# Fitting a minibinder to a bacterial cyclic nucleotide-binding protein

How does a small helical protein grip a surface that is partly oily and partly polar? This site on a bacterial cyclic nucleotide-binding protein posed that problem. It mixed tyrosines, a phenylalanine and a loop methionine with amides and charged groups, which are costly to pull out of water without giving them new partners.

The target sequence: MDDRRIELLQRTPIFGAIQAPTLEVLLRGTVNVEVAGGALFFREGEAANAMFVLESGRVSVVKRRGGVDHHLRVLSAGDCFGEMALIDMSPRSASVIALEDCSAIRLTNADLYRVYQSDLEQFALIQMNLARELSRRLRIANERLFGIEVEPESRGDPASSFTDI

The starting binder, 78 residues long: GLERKVDLLIEILEERKRQAEEKGIGGVMPAMLINKVREAKYDPQKIELLVETIKEIIEKNRDSIPKRAIELLEKLLA

The two are predicted to dock like this:
Amino acid sequence: MDDRRIELLQRTPIFGAIQAPTLEVLLRGTVNVEVAGGALFFREGEAANAMFVLESGRVSVVKRRGGVDHHLRVLSAGDCFGEMALIDMSPRSASVIALEDCSAIRLTNADLYRVYQSDLEQFALIQMNLARELSRRLRIANERLFGIEVEPESRGDPASSFTDI
Amino acid sequence: GLERKVDLLIEILEERKRQAEEKGIGGVMPAMLINKVREAKYDPQKIELLVETIKEIIEKNRDSIPKRAIELLEKLLA
């Protein structure tokens, strides 16, 4: 019984509208993951079958281009990453490295299968929330890329890119 | 080889879809997984991920799984 993990999930965009009994079903078989500061949750290019919800600590999303690591953003408790693995099976588009000791909930399609069997409407809501969250992230990424391209004269402006994970 | 794994994955998921429809919960997630298998059928890495997914689904729900699906899983993993 983990009321704190249910509350954590309910604060996320993907699970915010999902009823507590459904989240109990989801969590019943999930695996918790701990990653030490400086270590990777996963590496760009790896095969992917899980997403993560960060419980504690901070992570950096990193993409390697031209032999250089680009730190795209920092995520903290309540943030989700790696969720593309629940939608398609593309390799990880970026690495995720723990900036400090981290704890996370690991979720797979097998965990979502339990929800589907338990409550089809709640399962559908999770899928809709996931699609909406990815749409928001795509919009933000496009805005950042466009903003970089229209600011050619900015002093000290770093060339940065935004990529979904 | 790969074609055999694809065929077995689809057969397992069709059994799960049939069971779900008989129980009145609808076959939407088995159908989604069947579609993933068909899209991945020439990609051994993706098929192996789907094998792991199906194994995990069945292991976590073993008491509610038809015996035929368990038998097919055993053939898949052999």

All structures and binding outcomes described here came from computation, not from measurement. Each trial applied several mutations to the best design so far and was compared with that design.

## Around the target's Tyr113 and Tyr116

Trial 1 made the binder mutations Ala20Ser, Leu33Phe and Ala40Ser. Ala20 had grazed the target's Tyr116, Leu33 had rested on its Tyr113, and Ala40 had no lasting partner. Predicted affinity decreased sharply, and the variant could not be placed reliably on the target. The original contacts did not reveal which mutation was responsible.

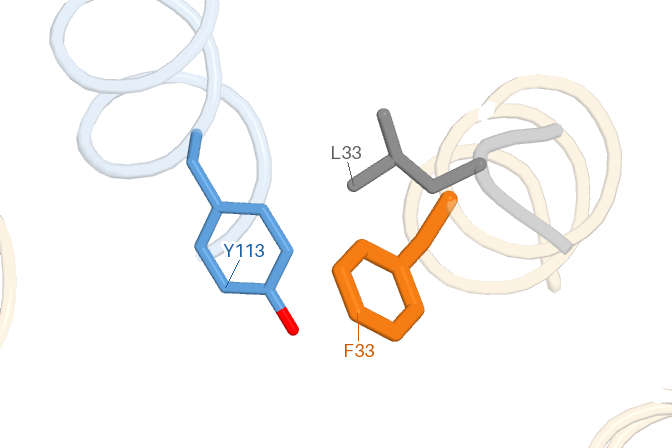
Leu33Phe overlaid on the earlier pose near Tyr113, with the old side chain gray, the new one orange and the target's residues blue. Here and below, any dashes link polar atoms that lie close in one sampled model; a bond that most other predictions lack is treated as absent in the text.

Trial 2 combined Arg16Lys, Pro30Tyr and Leu50Asp, one in each of the binder's first three helices. Arg16 had hydrogen-bonded to target Tyr113, Pro30 had lain against Tyr113 and Tyr116, and Leu50 had covered target Met89. This variant was predicted to bind far worse, with no dependable binding mode. A bulky ring in place of compact proline, or a charge beside methionine, could have been to blame.

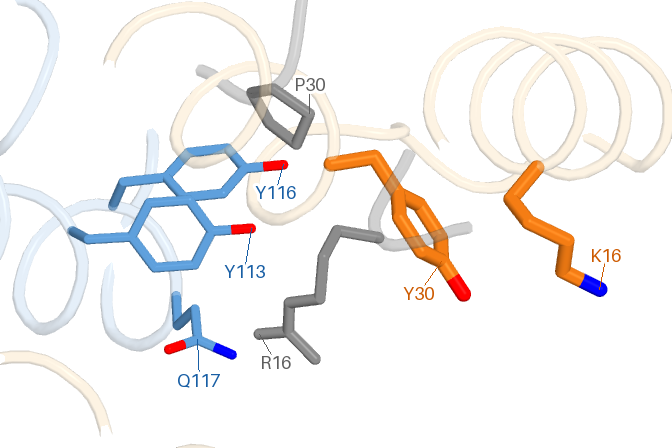
Arg16Lys and Pro30Tyr overlaid on the earlier pose, with target Tyr113, Tyr116 and Gln117.

In trial 3, the mutations were Met29Arg, Glu56Gln and Asn61His. Met29, on helix 2, had sat in a pocket formed by the target's Asn109, Leu112, Tyr113, Tyr116 and Phe123. On helix 3, Glu56 had touched target Ala110, and Asn61 had brushed Arg114 and Gln117. The set was predicted to weaken binding greatly. No convincing complex emerged, plausibly because arginine brought charge into a mostly nonpolar pocket.

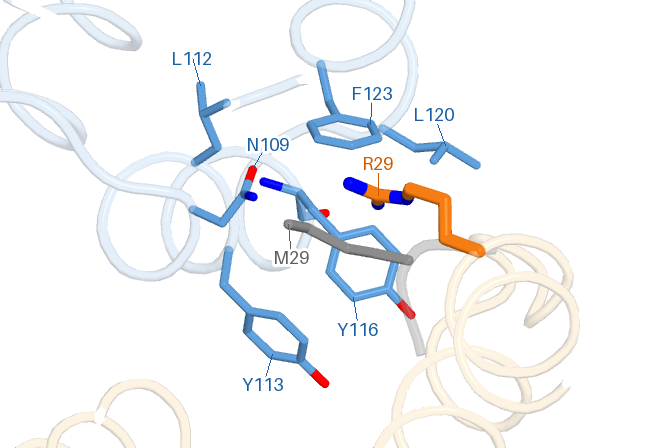
Met29Arg overlaid on the earlier pose, among target Asn109, Leu112, Tyr113, Tyr116 and Phe123.

Trial 4 brought Pro30Asp, Glu52Asn and Asn61Arg. Pro30 had met both target tyrosines, Asn61 had only skimmed the surface, and Glu52 had made no consistent contact. Predicted affinity fell steeply, leaving the binder's placement uncertain. A carboxylate was probably a poor substitute for proline's nonpolar ring against aromatic side chains.

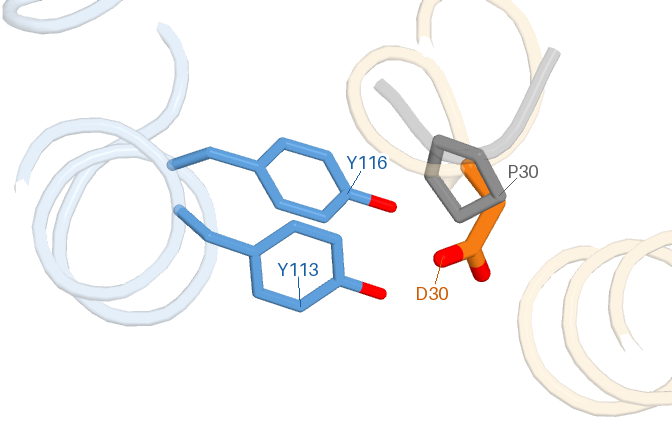
Pro30Asp overlaid on the earlier pose, beside target Tyr113 and Tyr116.

Trial 5 tested Val28Ser, Met29Tyr and Leu49Ile. Val28 had leaned on target Tyr116, Met29 had occupied the pocket, and Leu49 had touched the target's loop residues Ala47, Asn49 and Met89. The variant was predicted to bind much worse and had no trustworthy pose. Serine offered less nonpolar surface, and tyrosine's hydroxyl may have lacked room or a partner.

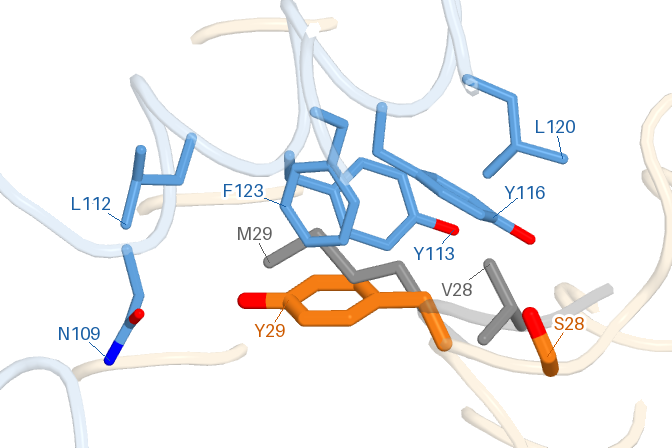
Met29Tyr and Val28Ser with target Asn109, Leu112, Tyr113, Tyr116 and Phe123.

Trial 6 introduced Arg16Leu, Met29Phe and Lys36Gln. Arg16 had lain along target Tyr113 and hydrogen-bonded to it, Met29 had held the pocket, and Lys36, on helix 2, had bonded to the backbone of target Leu86. Predicted affinity increased greatly, and all three mutations were carried forward.

Phe29 touched the same pocket residues as methionine had. Leu16 scarcely reached Tyr113, and Gln36 hydrogen-bonded to the backbone of target Ile87. Elsewhere, the binder's Thr53, Glu56 and Lys60 settled against Met89, Thr108 and Ala110 respectively, while Leu33 left Tyr113 and Lys60 no longer sat near the like-charged target Arg114. A rigid, nonpolar ring probably suited the aromatic pocket better than flexible methionine, although no variant isolated its effect.

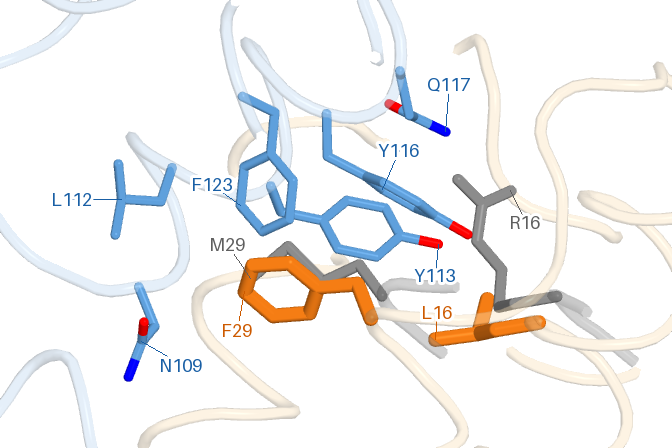
Met29Phe and Arg16Leu with target Asn109, Leu112, Tyr113, Tyr116 and Phe123.

## The pocket and the surface around target Ala110

Trial 7 applied Gly26Leu, Glu56Ser and Ile57Leu to this new best design so far. The backbone of Gly26, in a binder loop, had hydrogen-bonded to target Tyr116. Glu56 had bonded to Thr108 and touched Ala110, and Ile57 had rested on Ala110 and Tyr113. The mutations were predicted to weaken binding severely.

Leu26 kept the backbone bond and reached target Leu120, Leu57 kept isoleucine's partners, and Ser56 merely grazed Ala110. With so much preserved, the contacts explained little. The loss of glycine's flexibility, glutamate's charge or isoleucine's shape might have mattered.

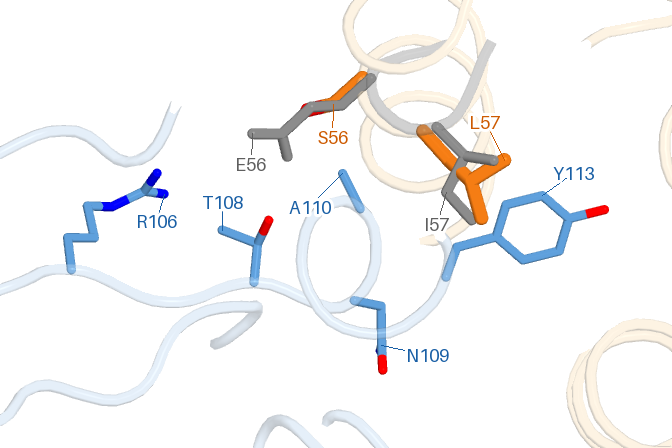
Ile57Leu and Glu56Ser with target Arg106, Thr108, Asn109, Ala110 and Tyr113.

Trial 8 made Phe29Asn, Leu49Trp and Ile57Phe. Phe29 had filled the pocket, Leu49 had met target Ala47 and Met89, and Ile57 had met Ala110 and Tyr113. A large decrease in predicted affinity followed, with no clear docking arrangement. Small, polar asparagine likely underfilled the pocket, while the new rings may have crowded helix 3 away from the target.

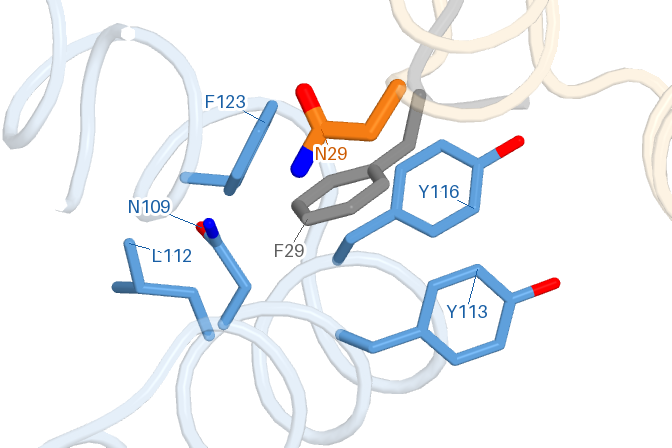
Phe29Asn overlaid on the earlier pose, among target Asn109, Leu112, Tyr113, Tyr116 and Phe123.

Trial 9 joined Phe29Tyr in the pocket and Ile57Phe beside target Tyr113 with Lys60Phe. Lys60 had touched Ala110 and formed a salt bridge with target Asp111. The variant was predicted to bind far worse and could not be positioned with confidence. Tyrosine adds only a hydroxyl to phenylalanine, but burying that group can be expensive. Bulk at 57 or the missing salt bridge could equally have contributed.

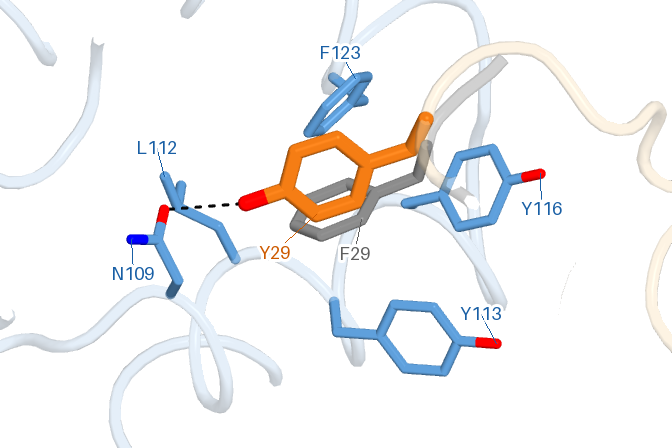
Phe29Tyr among target Asn109, Leu112, Tyr113, Tyr116 and Phe123.

Trial 10 involved Leu16Arg, Val28Ile and Ile57Tyr. Leu16 had brushed target Tyr113, Val28 had contacted Tyr116, and Ile57 had spanned Ala110 and Tyr113. Predicted affinity dropped sharply, and the pose was unresolved. Since the starting design had accommodated Arg16, an oversized ring at 57 seemed a likelier cause.

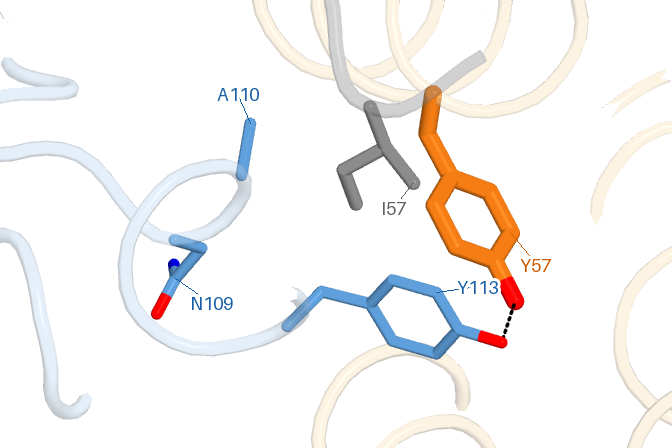
Ile57Tyr beside target Asn109, Ala110 and Tyr113.

## Along the interface from target Met89 to Gln117

Trial 11 placed Gln45Phe, Leu50Gln and Glu56Leu on helix 3. Gln45 had no regular partner, Leu50 had covered target Met89, and Glu56 had engaged Thr108 and Ala110. Together they were predicted to weaken binding greatly, and no reliable complex was found. Glutamine probably made a poor cover for methionine, and leucine removed the charge at 56.

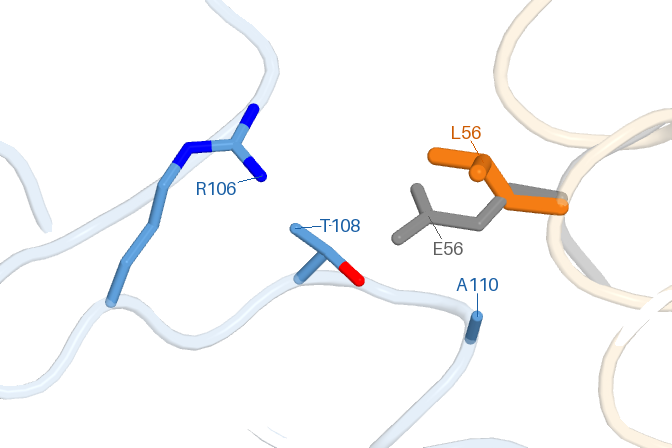
Glu56Leu overlaid on the earlier pose, near target Arg106, Thr108 and Ala110.

Trial 12 combined Leu16Met, Gln36Leu and Glu56Asp. Leu16 had hardly reached target Tyr113, Gln36 had bonded to the Ile87 backbone, and Glu56 had bonded to Thr108. This variant was predicted to bind better, and with all three mutations it became the best design so far.

Met16 now lay against Tyr113, as did the binder's Asn61, and Leu36 rested on target Asp88. Asp56 kept the negative charge but only skimmed Thr108 and Ala110. Added packing apparently outweighed the lost hydrogen bonds, though the credit could not be divided among the mutations.

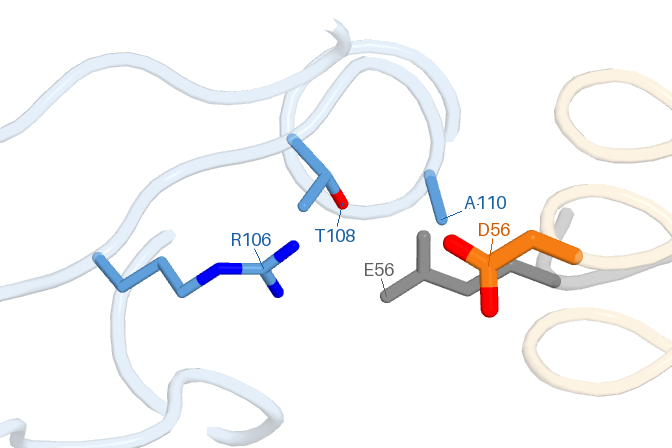
Glu56Asp near target Arg106, Thr108 and Ala110.

Trial 13 tested Phe29Ile, Ile57Met and Asn61Arg. Phe29 had occupied the pocket, Ile57 had touched target Asn109, Ala110 and Tyr113, and Asn61 had bonded to the Ala110 backbone while contacting Tyr113. Predicted affinity decreased steeply, and no credible pose remained. Hydrophobicity alone may have been insufficient at 29 and 57, or long arginine may not have fitted asparagine's place.

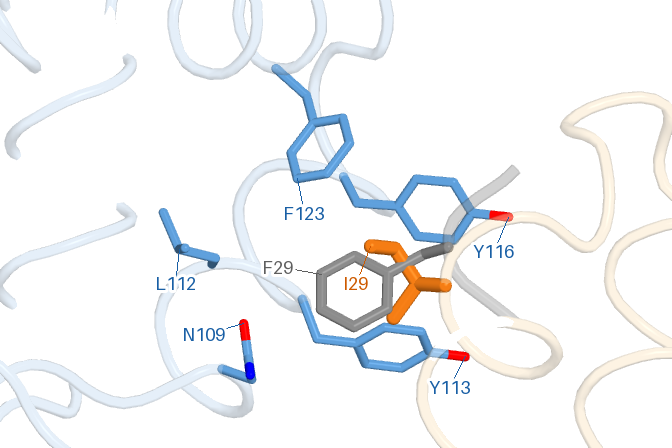
Phe29Ile among target Asn109, Leu112, Tyr113, Tyr116 and Phe123.

Trial 14 made Gly1Ser, Leu33Phe and Ile58Val, at binder positions that then had no persistent target contact. Predicted affinity was essentially unchanged, and the mutations were not kept. Phe33 reached target Asn109 and binder Ile65 met Tyr113, but Pro30 lost Tyr113, while Ile25 lost its packing and Ser64 a hydrogen bond with target Gln117. The gains and losses may have cancelled.

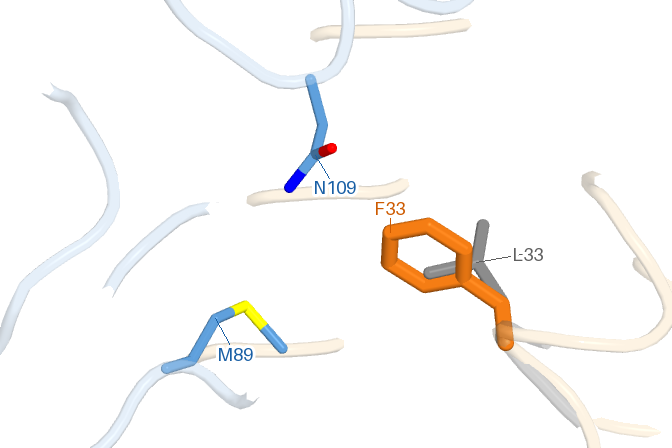
Leu33Phe near target Met89 and Asn109.

Trial 15 introduced Ile25Lys, Leu50Asn and Thr53Asp. Ile25, in the binder loop, had lain against target Tyr116 and Gln117, while Leu50 and Thr53 had covered Met89. The variant was predicted to bind much worse, without a well-defined pose. Charged and strongly polar groups were likely ill suited to these packing roles.

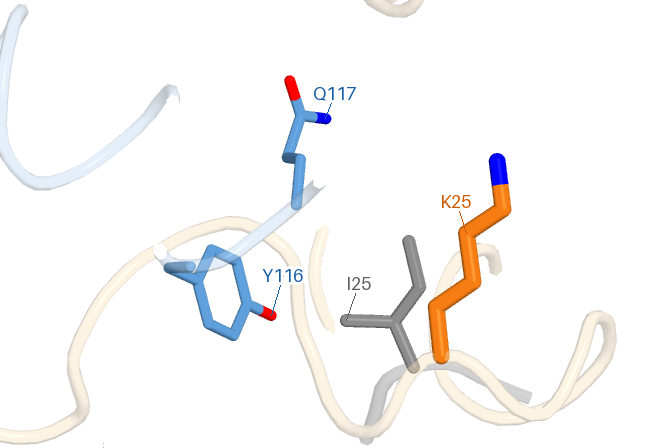
Ile25Lys overlaid on the earlier pose, beside target Tyr116 and Gln117.

## The whole interface

The best design overall came from trial 12. It differed from the start by Arg16Met, Met29Phe, Lys36Leu and Glu56Asp, had a confidently modelled interface, and was predicted to bind far better.

Its sequence: GLERKVDLLIEILEEMKRQAEEKGIGGVFPAMLINLVREAKYDPQKIELLVETIKDIIEKNRDSIPKRAIELLEKLLA

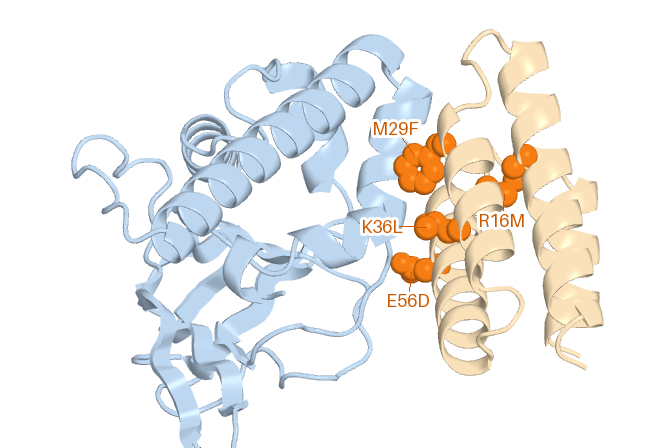
The final complex, with the target pale blue, the binder pale orange and side chains that differ from the start as orange spheres.

So what did this target want? The predictions favored phenylalanine at binder position 29, in the pocket lined by Leu112, Tyr113, Tyr116 and Phe123. Around it, the binder's nonpolar Met16, Ile25, Val28, Pro30 and Ile57 covered the tyrosines. Leu49, Leu50 and Thr53 formed another patch over target Met89, with Leu36 against neighboring Asp88. Hydrogen bonds from the binder's Gly26, Lys46, Asn61 and Ser64 completed the interface, and every favored design had an acid at 56.

The predictions disfavored variants with charged, polar or beta-branched residues at 29, with replacements for Pro30 or Ile57, or with polar residues at 50. Because mutations always came in groups, these preferences remained inferences, but they pointed toward closely fitting nonpolar side chains on both patches, with polar groups kept to the edges.